The target is the Lnb N-terminal periplasmic domain-containing protein from Rhodobacterales.

Target sequence: MKWYFALLPLALVGGLLLNWQLSQPSHTRAWRADHSRLPEVTEAGGIYRVANIRNWDYATDGSVTRQEWIAAEIDPDRLVGTGFLVEPFGGHDAIAHTMLSFSFSDGASYIASIEARREVGEEYSAVKAAVLPIFEYLFVWTTERDMYLNSEFMSGDQLYLYPLDIPLDQQRAVLKAMLAETAEIQAQPRWYNTLFSNCTNVLARTVNKFAPDAVPFDKAWVLTGYAAEFLYEQGFFGTALTFHEARARAHISPLIREFHGIADPVAFSQAIRARRSGG

Starting minibinder sequence: NEKIEELNELMEKFEEIIAIVASGDYDDDDEEEVEFEFFDTLDEIFDKIYEIKEEIEENDDDDDEELEEELDEAVKKFISILNKIFNFAGLENQ

Predicted structure:
């Protein structure tokens, strides 16, 4: 009985994995409202129009009070800064959601996020998504206000924003890489994997194209709870602070709570940045 | 080498956890524990690899060549385990 116990699960695993291997990712399922739209990217003359940018509004109890989707023209030549966002979650320090925020000369900032696309009633499982092809790969583009209020009021998570101190041409390359991958997902659905589908990986791979070995392979590429400390060690935050001090300064959750009443997403982003640049 | 044996034991534990996750052979009440063990074991594998690499680098002695070869074989096995997850997930390489 006990040795058959191991053989029985392996046979069941083989059958389940074959079934899942034969399944195909799809853009058409009963998606949650916040995952219901794919961002759409079109490019002309080096300028990108991105549609289905999520700009929802949230009450402090986490309820959604407005479901707005916007479009923006993104010109990489107007990029002025990039922020690395970390949202810790789960029970292990190795697990965090990482995102990139791109800021432009007109004061607008947009977040690109790689997420496991969830159907109505479906709960995310980081461990199942690491092993099984059960969540579609979704790029989500949002205003900072949407993502920050979502994180603070709906998820109840802490959020950390680290300004990147890397050459602007490399920041533009990262932006273009995120836009290109957004377009690829729009054209062809893919499976999400917890270990491999993250913004830290895109950042590292893109920077390494400009400066080979600038971001050496590290566990932080797949265990993204360690990504901020790793990037700090590689000099990507450009700070004389210790990591502990840099992380404390990066903690924007109190600012989200202070400024959530600013309804305009551009003004909201500018208020947070004005407070951080003063400190 | 004792550290290589510890690394191999961690990798065997990781493969067992992968099989448990893939089969769904655990109660919903156990998911947090399974998730913790998955990521903790993976973290320990990386840390053990780094530990052995650092030991090899601190020794200038040629008699560490066997340890380096053993680590290379273990890392190849680790990459093979990760590739199985990648292929089961249906992901194409970048």
């Amino acid at each position: 009985m006990k040795w058959y116990f191991a053989l029985l699960p392996l046979a069941l695993v083989g059958g389940l994995l074959l079934n899942w291997q034969l399944s195909q990712p799809s853009h058409t399922r009963a998606w949650r409202a916040d995952h219901s739209r794919l961002p759409e990217v079109t490019e002309a003359g080096g300028i990108y129009r991105v549609a289905n940018i999520r700009n929802w509004d949230y009450a402090t109890d986490g309820s959604v009070t407005r479901q707005e989707w916007i479009a923006a023209e993104i010109d990489p030549d107007r990029l002025v800064g990039t922020g690395f966002l970390v949202e810790p979650f789960g029970g292990h320090d190795a697990i965090a959601h990482t995102m990139l925020s791109f800021s432009f000369s007109d004061g607008a900032s947009y977040i690109a996020s790689i997420e496991a696309r969830r159907e109505v009633g479906e709960e995310y499982s980081a461990v199942k998504a690491a092993v099984l092809p059960i969540f579609e790969y979704l790029f989500v583009w949002t205003t900072e206000r949407d993502m920050y209020l979502n994180s603070e009021f709906m998820s109840g998570d802490q959020l950390y924003l680290y300004p990147l101190d890397i050459p602007l041409d490399q920041q533009r390359a990262v932006l273009k890489a995120m836009l290109a991958e957004t377009a690829e997902i729009q054209a062809q659905p893919r499976w999400y994997n917890t270990l491999f589908s993250n913004c830290t990986n895109v950042l590292a791979r893109t920077v390494n194209k400009f400066a080979p070995d600038a971001v050496p392979f590290d566990k932080a590429w797949v265990l993204t709870g360690y990504a901020a400390e790793f990037l700090y060690e590689q000099g990507f935050f450009g700070t004389a602070l210790t990591f502990h001090e840099a992380r404390a300064r990066a903690h924007i959750s109190p600012l989200i709570r202070e400024f959530h009443g600013i309804a305009d997403p551009v003004a909201f982003s500018q208020a947070i940045r004005a407070r951080r640049s003063g400190g | 080498n004792e550290k290589i044996e510890e690394l191999n034991e961690l990798m065997e534990k990781f493969e067992e956890i992968i099989a448990i996750v893939a089969s769904g052979d655990y109660d919903d009440d156990d998911e947090e524990e399974v998730e913790f063990e998955f990521f903790d074991t993976l973290d320990e594998i990386f840390d053990k690899i780094y530990e052995i690499k650092e030991e090899i680098e601190e020794n200038d002695d040629d008699d560490d060549e066997e340890l380096e070869e053993e680590l290379d074989e273990a890392v190849k096995k680790f990459i093979s385990i990760l590739n199985k997850i990648f292929n089961f997930a249906g992901l194409e390489n970048q």

Every structure and effect on binding described here comes from computation rather than experiment.

## Variant 1

Val21→Asp/Asp40→Tyr/Tyr50→Glu is predicted to diminish binding relative to the starting design, which remains the template. In binder helix 1, Val21 lies against target Val127, Lys128 and Val131; aspartate keeps only the valines, probably poor partners for a charge. In helix 2, position 40 loses its hydrogen bond to target His92, and position 50 releases target Lys219. No one loss can be singled out.

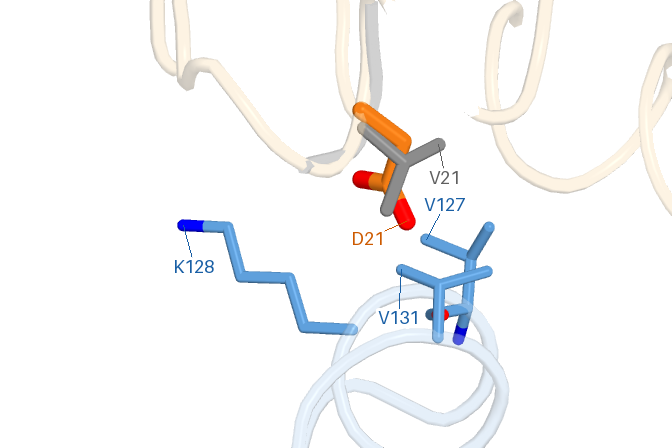
Val21→Asp, with the old side chain gray, the new one orange, and target Val127, Lys128 and Val131 blue. Each close-up shows one of several predicted models, with close polar atoms joined by dashes; the discussion ignores those that don't recur across predictions.

## Variant 2

Ala19→Phe/Tyr50→Leu/Leu91→Ala leaves predicted binding about the same and is not kept. Position 19 makes no lasting contact either way. Position 50 again releases target Lys219, and shortening loop residue 91 removes packing against target Trp191 and Asn193. Either these contacts are dispensable, or a new one between binder Phe88 and target Trp20 compensates.

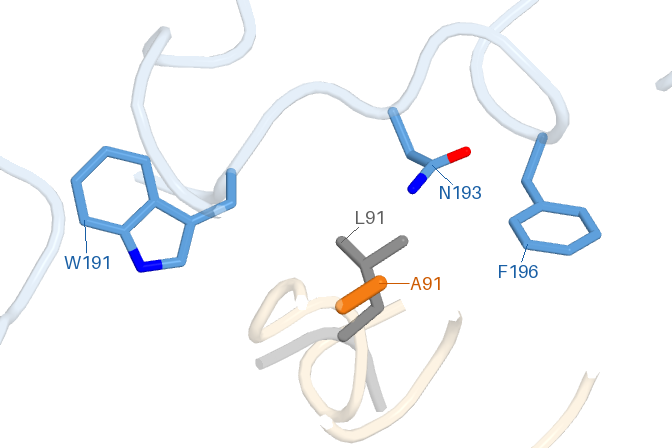
Leu91→Ala beside target Trp191, Asn193 and Phe196.

## Variant 3

With Glu35→Thr/Asp40→Ser/Phe46→Leu, the prediction hardly moves, so the template stands. Thr35 keeps target Val127 but loses Ile95, while Ser40 still hydrogen-bonds to target His92. Phe46 spans target Phe217, Lys219, Val222 and Leu223, whereas leucine reaches only Lys219 and Leu223, suggesting that the ring is not essential.

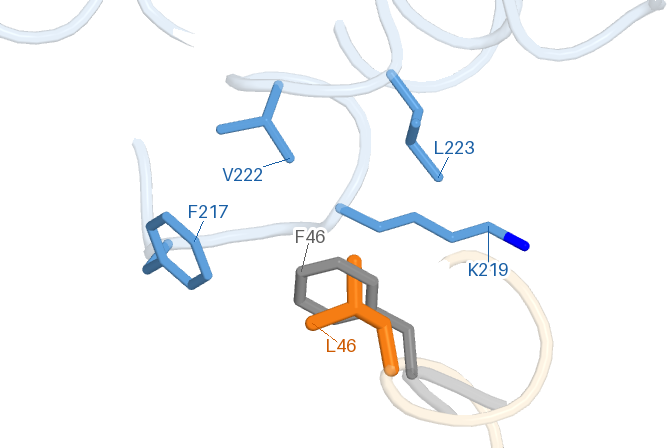
Phe46→Leu with target Phe217, Lys219, Val222 and Leu223.

## Variant 4

Phe36→Arg/Phe46→Thr/Phe88→Ser comes out level in the prediction and is set aside. Position 36 largely withdraws from target His92, and Thr46 retains only target Lys219. In helix 3, position 88 grazes target Val131 and Pro133 as before. New packing of binder Gln94 against target Trp191 may offset the losses.

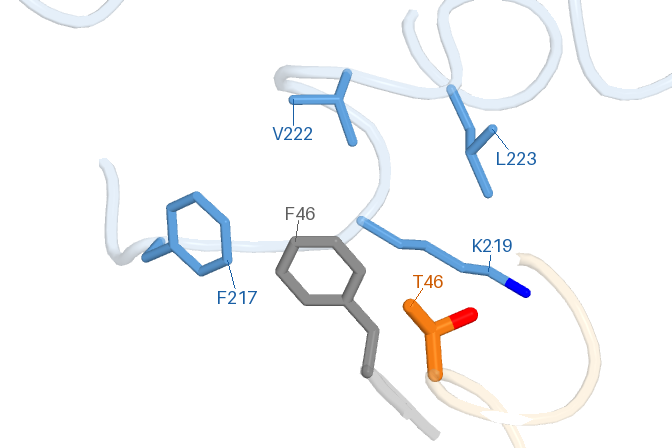
Phe46→Thr with target Phe217, Lys219, Val222 and Leu223.

## Variant 5

Ala22→Val/Phe88→Ile/Ala89→Thr is expected to bind about as well as the template, which is retained. Both alanines only brush the target; their replacements rest against its Val131 and Leu132, and Thr89 hydrogen-bonds to its Asn193. Position 88 stays peripheral. The contacts do not explain why these additions bring no gain.

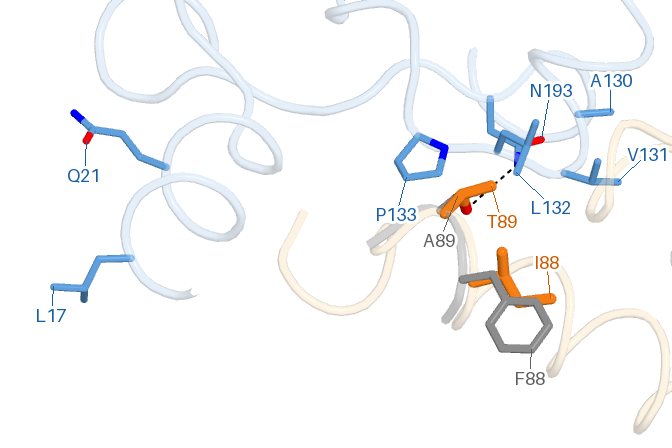
Ala89→Thr/Phe88→Ile near target Val131, Leu132, Pro133 and Asn193.

## Variant 6

Asp25→Glu/Glu35→Asp/Phe46→Ile comes out behind in the prediction and is dropped. Loop position 25 stays clear of the interface, Asp35 loses target Ile95, and Ile46 holds only target Lys219, which binder Tyr50 releases. Similar losses are tolerated in variants 3 and 4, so the cause is unclear.

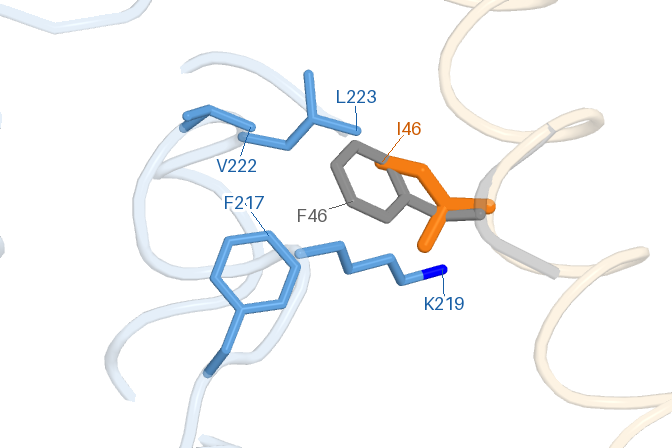
Phe46→Ile with target Phe217, Lys219, Val222 and Leu223.

## Variant 7

Predicted binding is essentially unchanged by Ala22→Arg/Val34→Ala/Phe88→Gln, and the template stays. Unlike the short alanine, Arg22 lies along target Val131 and Leu132 and hydrogen-bonds to the backbone of the former. Positions 34 and 88 make only glancing contact before and after. Again, extra contact at position 22 brings no net advantage.

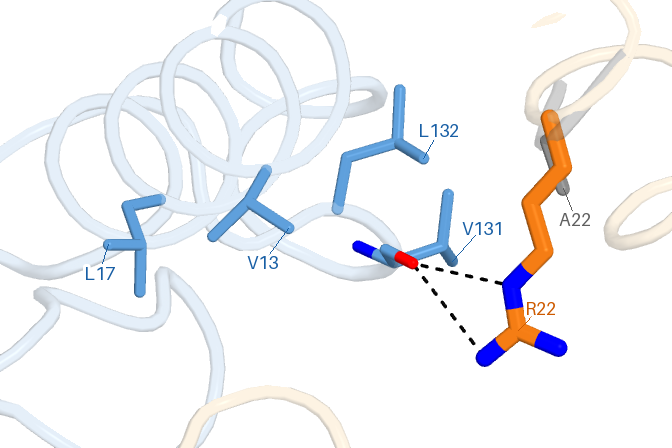
Ala22→Arg near target Val13, Leu17, Val131 and Leu132.

## Variant 8

Lys77→Arg/Ser80→Gly/Ile85→Leu is predicted to boost binding and becomes the template. All three changes lie in helix 3, but positions 77 and 80 have no lasting target contact before or after. Ile85 only skims target Ala130, Val131 and Asn193, whereas leucine settles against Val131. Branching farther from the backbone may fit this hydrophobic surface better, although no variant isolates the change.

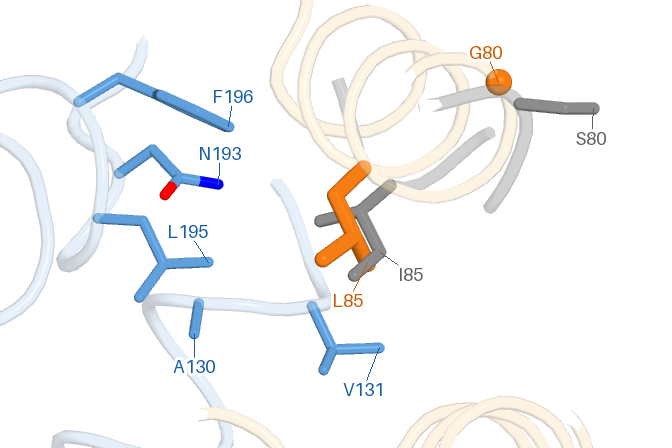
Ile85→Leu/Ser80→Gly with target Ala130, Val131, Asn193, Leu195 and Phe196.

## Variant 9

Ala22→Ile/Phe78→Leu/Phe86→Lys roughly ties with the new template in the prediction and is not adopted. Ile22 gains packing against target Val131, while position 78 remains outside the interface. Lys86 preserves the contact with target Phe196, plausibly through its methylene groups, and binder Leu82 joins it there.

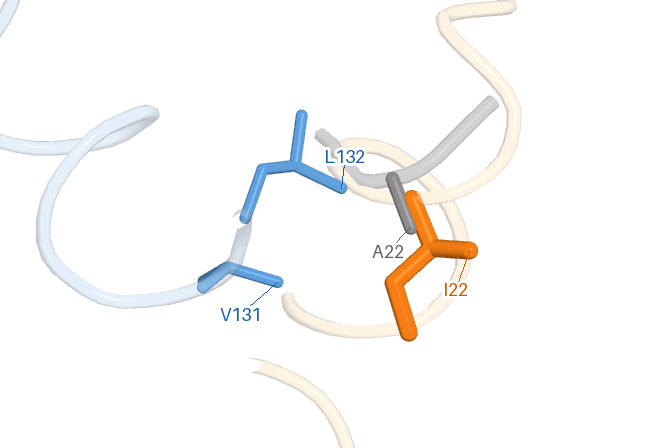
Ala22→Ile beside target Val131 and Leu132.

## Variant 10

Phe36→Leu/Phe46→Tyr/Asp47→Glu has little predicted effect, leaving the template in place. These helix 2 changes largely conserve the chemistry. Leu36 still meets target His92, Tyr46 keeps all its partners except target Leu223, and Glu47 maintains the salt bridge to target Lys219.

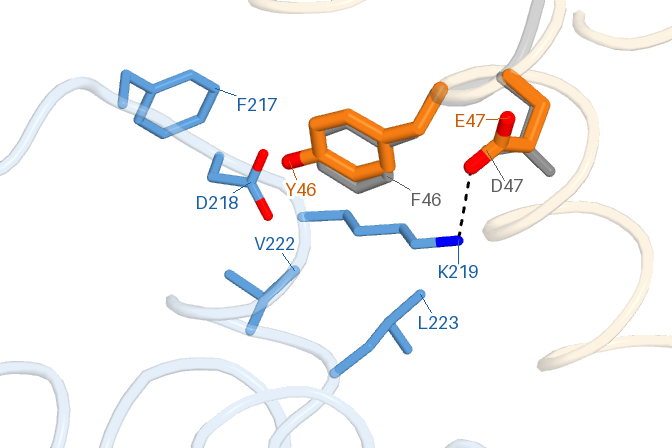
Phe46→Tyr/Asp47→Glu with target Phe217, Lys219, Val222 and Leu223.

## Variant 11

Ala22→Ile/Lys84→Phe/Ala89→Ser comes out ahead in the prediction and is carried forward as the template. Where alanine made marginal contact, Ile22 meets target Leu16 and Val131, and its backbone hydrogen-bonds to target Trp20. Ser89 adds a hydroxyl and gains a hydrogen bond to target Asn193. Position 84 has no lasting contact either way.

Ile22 also appears in variant 9, and a bond to target Asn193 in variant 5, both without gain. The benefit may therefore depend on the combination, or on the new reach toward target Leu16 and Trp20.

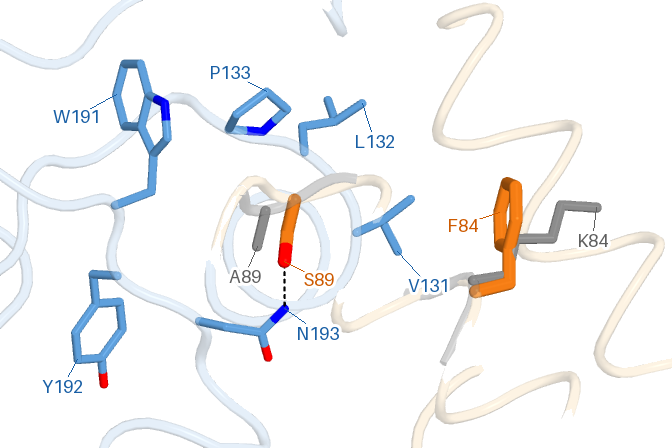
Ala89→Ser/Lys84→Phe near target Val131, Pro133, Trp191 and Asn193.

## Variant 12

Ile18→Val/Phe36→Ser/Leu85→Ser is expected to be a much weaker binder and is discarded. Val18 gains contact with target Val131, but the small, polar serines give up packing against target His92 (position 36) and Val131 (position 85). The binder shifts, and its Glu31 loses the salt bridge to target Lys128. Since variant 4 tolerates a similar loss at position 36, removing Leu85 is the likelier cause.

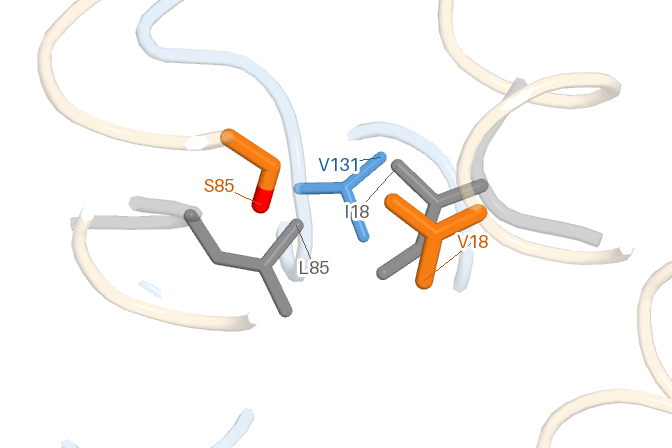
Leu85→Ser/Ile18→Val beside target Val131, with the old binder overlaid on the new pose.

## Variant 13

The prediction for Ser23→Thr/Glu35→Asp/Phe38→Tyr is about even, so the template is unchanged. Thr23 makes fuller contact with target Leu16. Asp35 keeps a hydrogen bond to the target backbone at Val127 but loses the one at Ala126. Tyr38 covers target Val127, Ala130 and Val131 just as phenylalanine does, suggesting that either ring serves.

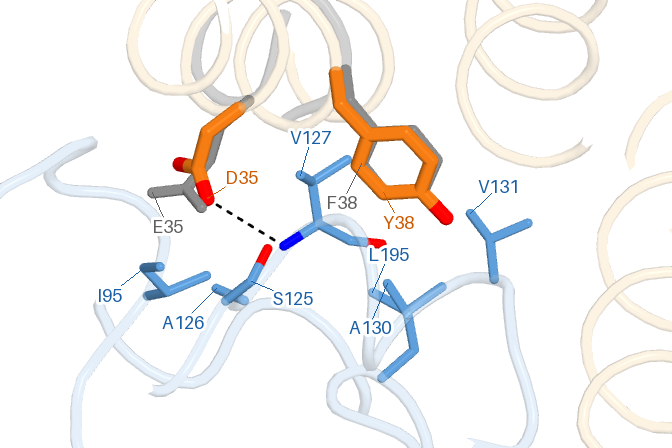
Phe38→Tyr/Glu35→Asp with target Ala126, Val127, Ala130 and Val131.

## Variant 14

Asp43→Arg/Leu82→Tyr/Phe86→Asn is predicted to diminish binding and is not kept. Asp43 forms a salt bridge with target Lys219 and a hydrogen bond with target Tyr226. Arginine loses both and brings positive charge near the lysine, a plausible source of the decline. Asn86 still meets target Phe196, and Tyr82 gains packing against target Phe196, Phe217 and Val222 without rescuing the variant.

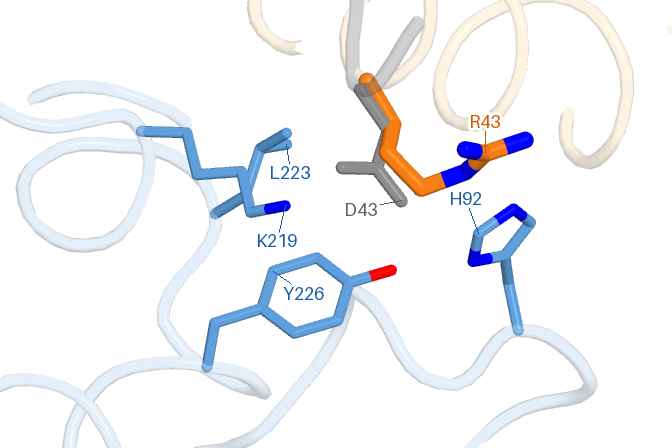
Asp43→Arg with target His92, Lys219, Leu223 and Tyr226.

## Variant 15

Val21→Gln/Phe38→Arg/Phe39→Tyr falls far behind in the prediction and is rejected. The binder cannot be placed reliably, so its new contacts are unknown. In the template, Val21 and Phe38 share target Val131, while Phe39 nestles among target His92, Ile95, Ala126, Val127, Thr194 and Leu223. Adding polar and charged groups probably disrupts this largely hydrophobic patch.

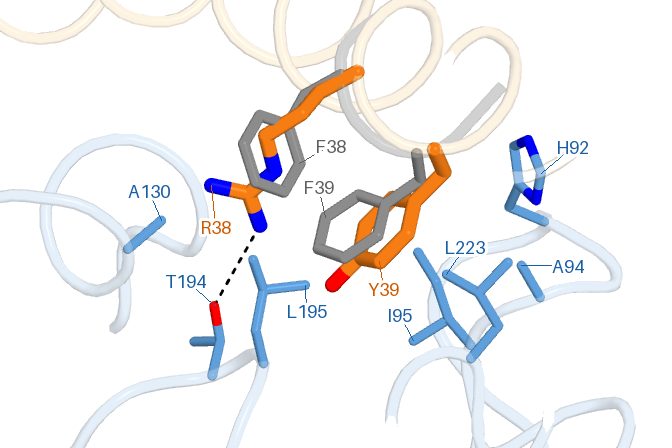
Phe39→Tyr/Phe38→Arg with target His92, Ile95, Ala130, Leu195 and Leu223.

## Variant 16

For Ile18→Tyr/Phe39→Ile/Phe46→Gln, much weaker binding is expected, and the template stands. Again, no trustworthy arrangement of the complex emerges. The changes enlarge a residue at the edge of target Val131 and remove two well-packed rings. Position 46 accepts several other side chains, so suspicion falls on the loss of Phe39, though the other changes may contribute.

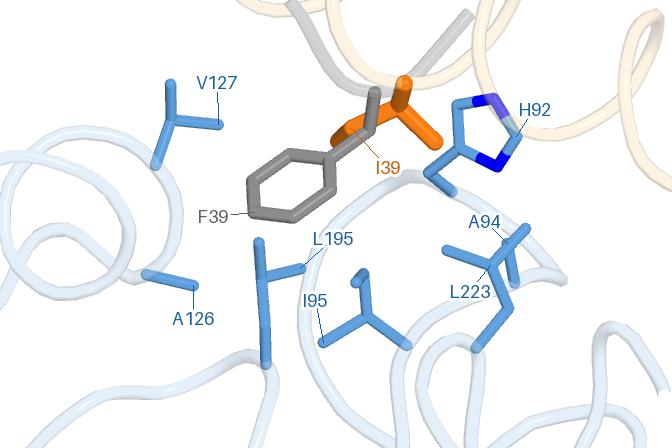
Phe39→Ile with target His92, Ile95, Ala126, Val127 and Leu223.

## Variant 17

Phe39→Tyr/Leu91→Asp/Gln94→Glu comes out behind in the prediction and is not adopted. Tyr39 stays in its pocket and hydrogen-bonds to the backbone of target Ala126, but loses target Val127 and Thr194. Asp91 trades packing against target Trp191, Asn193 and Phe196 for a salt bridge to target Arg190, while position 94 releases target Arg190 and Trp191. The new polar bonds apparently do not repay the lost packing.

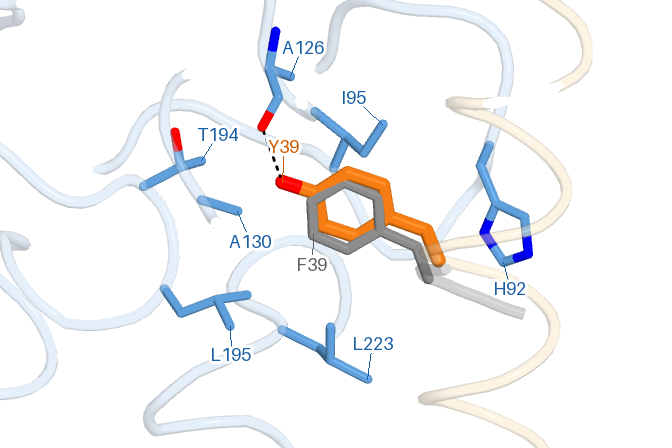
Phe39→Tyr with target His92, Ile95, Ala126, Thr194 and Leu223.

## The resulting design

The best design is variant 11, which comes out far ahead of the start in the prediction. It carries Lys77→Arg/Ser80→Gly/Ile85→Leu together with Ala22→Ile/Lys84→Phe/Ala89→Ser.

Final sequence: NEKIEELNELMEKFEEIIAIVISGDYDDDDEEEVEFEFFDTLDEIFDKIYEIKEEIEENDDDDDEELEEELDEAVKRFIGILNFLFNFSGLENQ

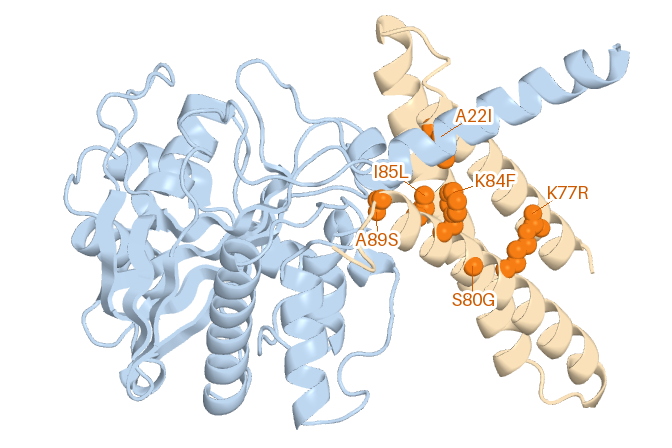
The final complex, with the target pale blue, the binder pale orange, and side chains that differ from the start as orange spheres.

## What the target wants

The predictions favor hydrophobic coverage of the target surface around Val127 and Val131, supplied by binder Val21, Ile22, Leu85 and an aromatic ring at 38, with Phe39 in the neighboring pocket. Around this core, they favor acidic side chains at binder positions 43 and 47 facing target Lys219, a hydrogen-bonding residue at 40 for target His92, and serine at 89 for target Asn193. Because the changes come in groups, these preferences are inferences.

Binder positions 36, 46, 50 and 88 tolerate some substitution, and extra contacts alone do not ensure a predicted gain. The predictions argue against charge at 21 or 38, a small polar residue at 85, positive charge at 43, replacement of Phe39, and acidic residues at both 91 and 94.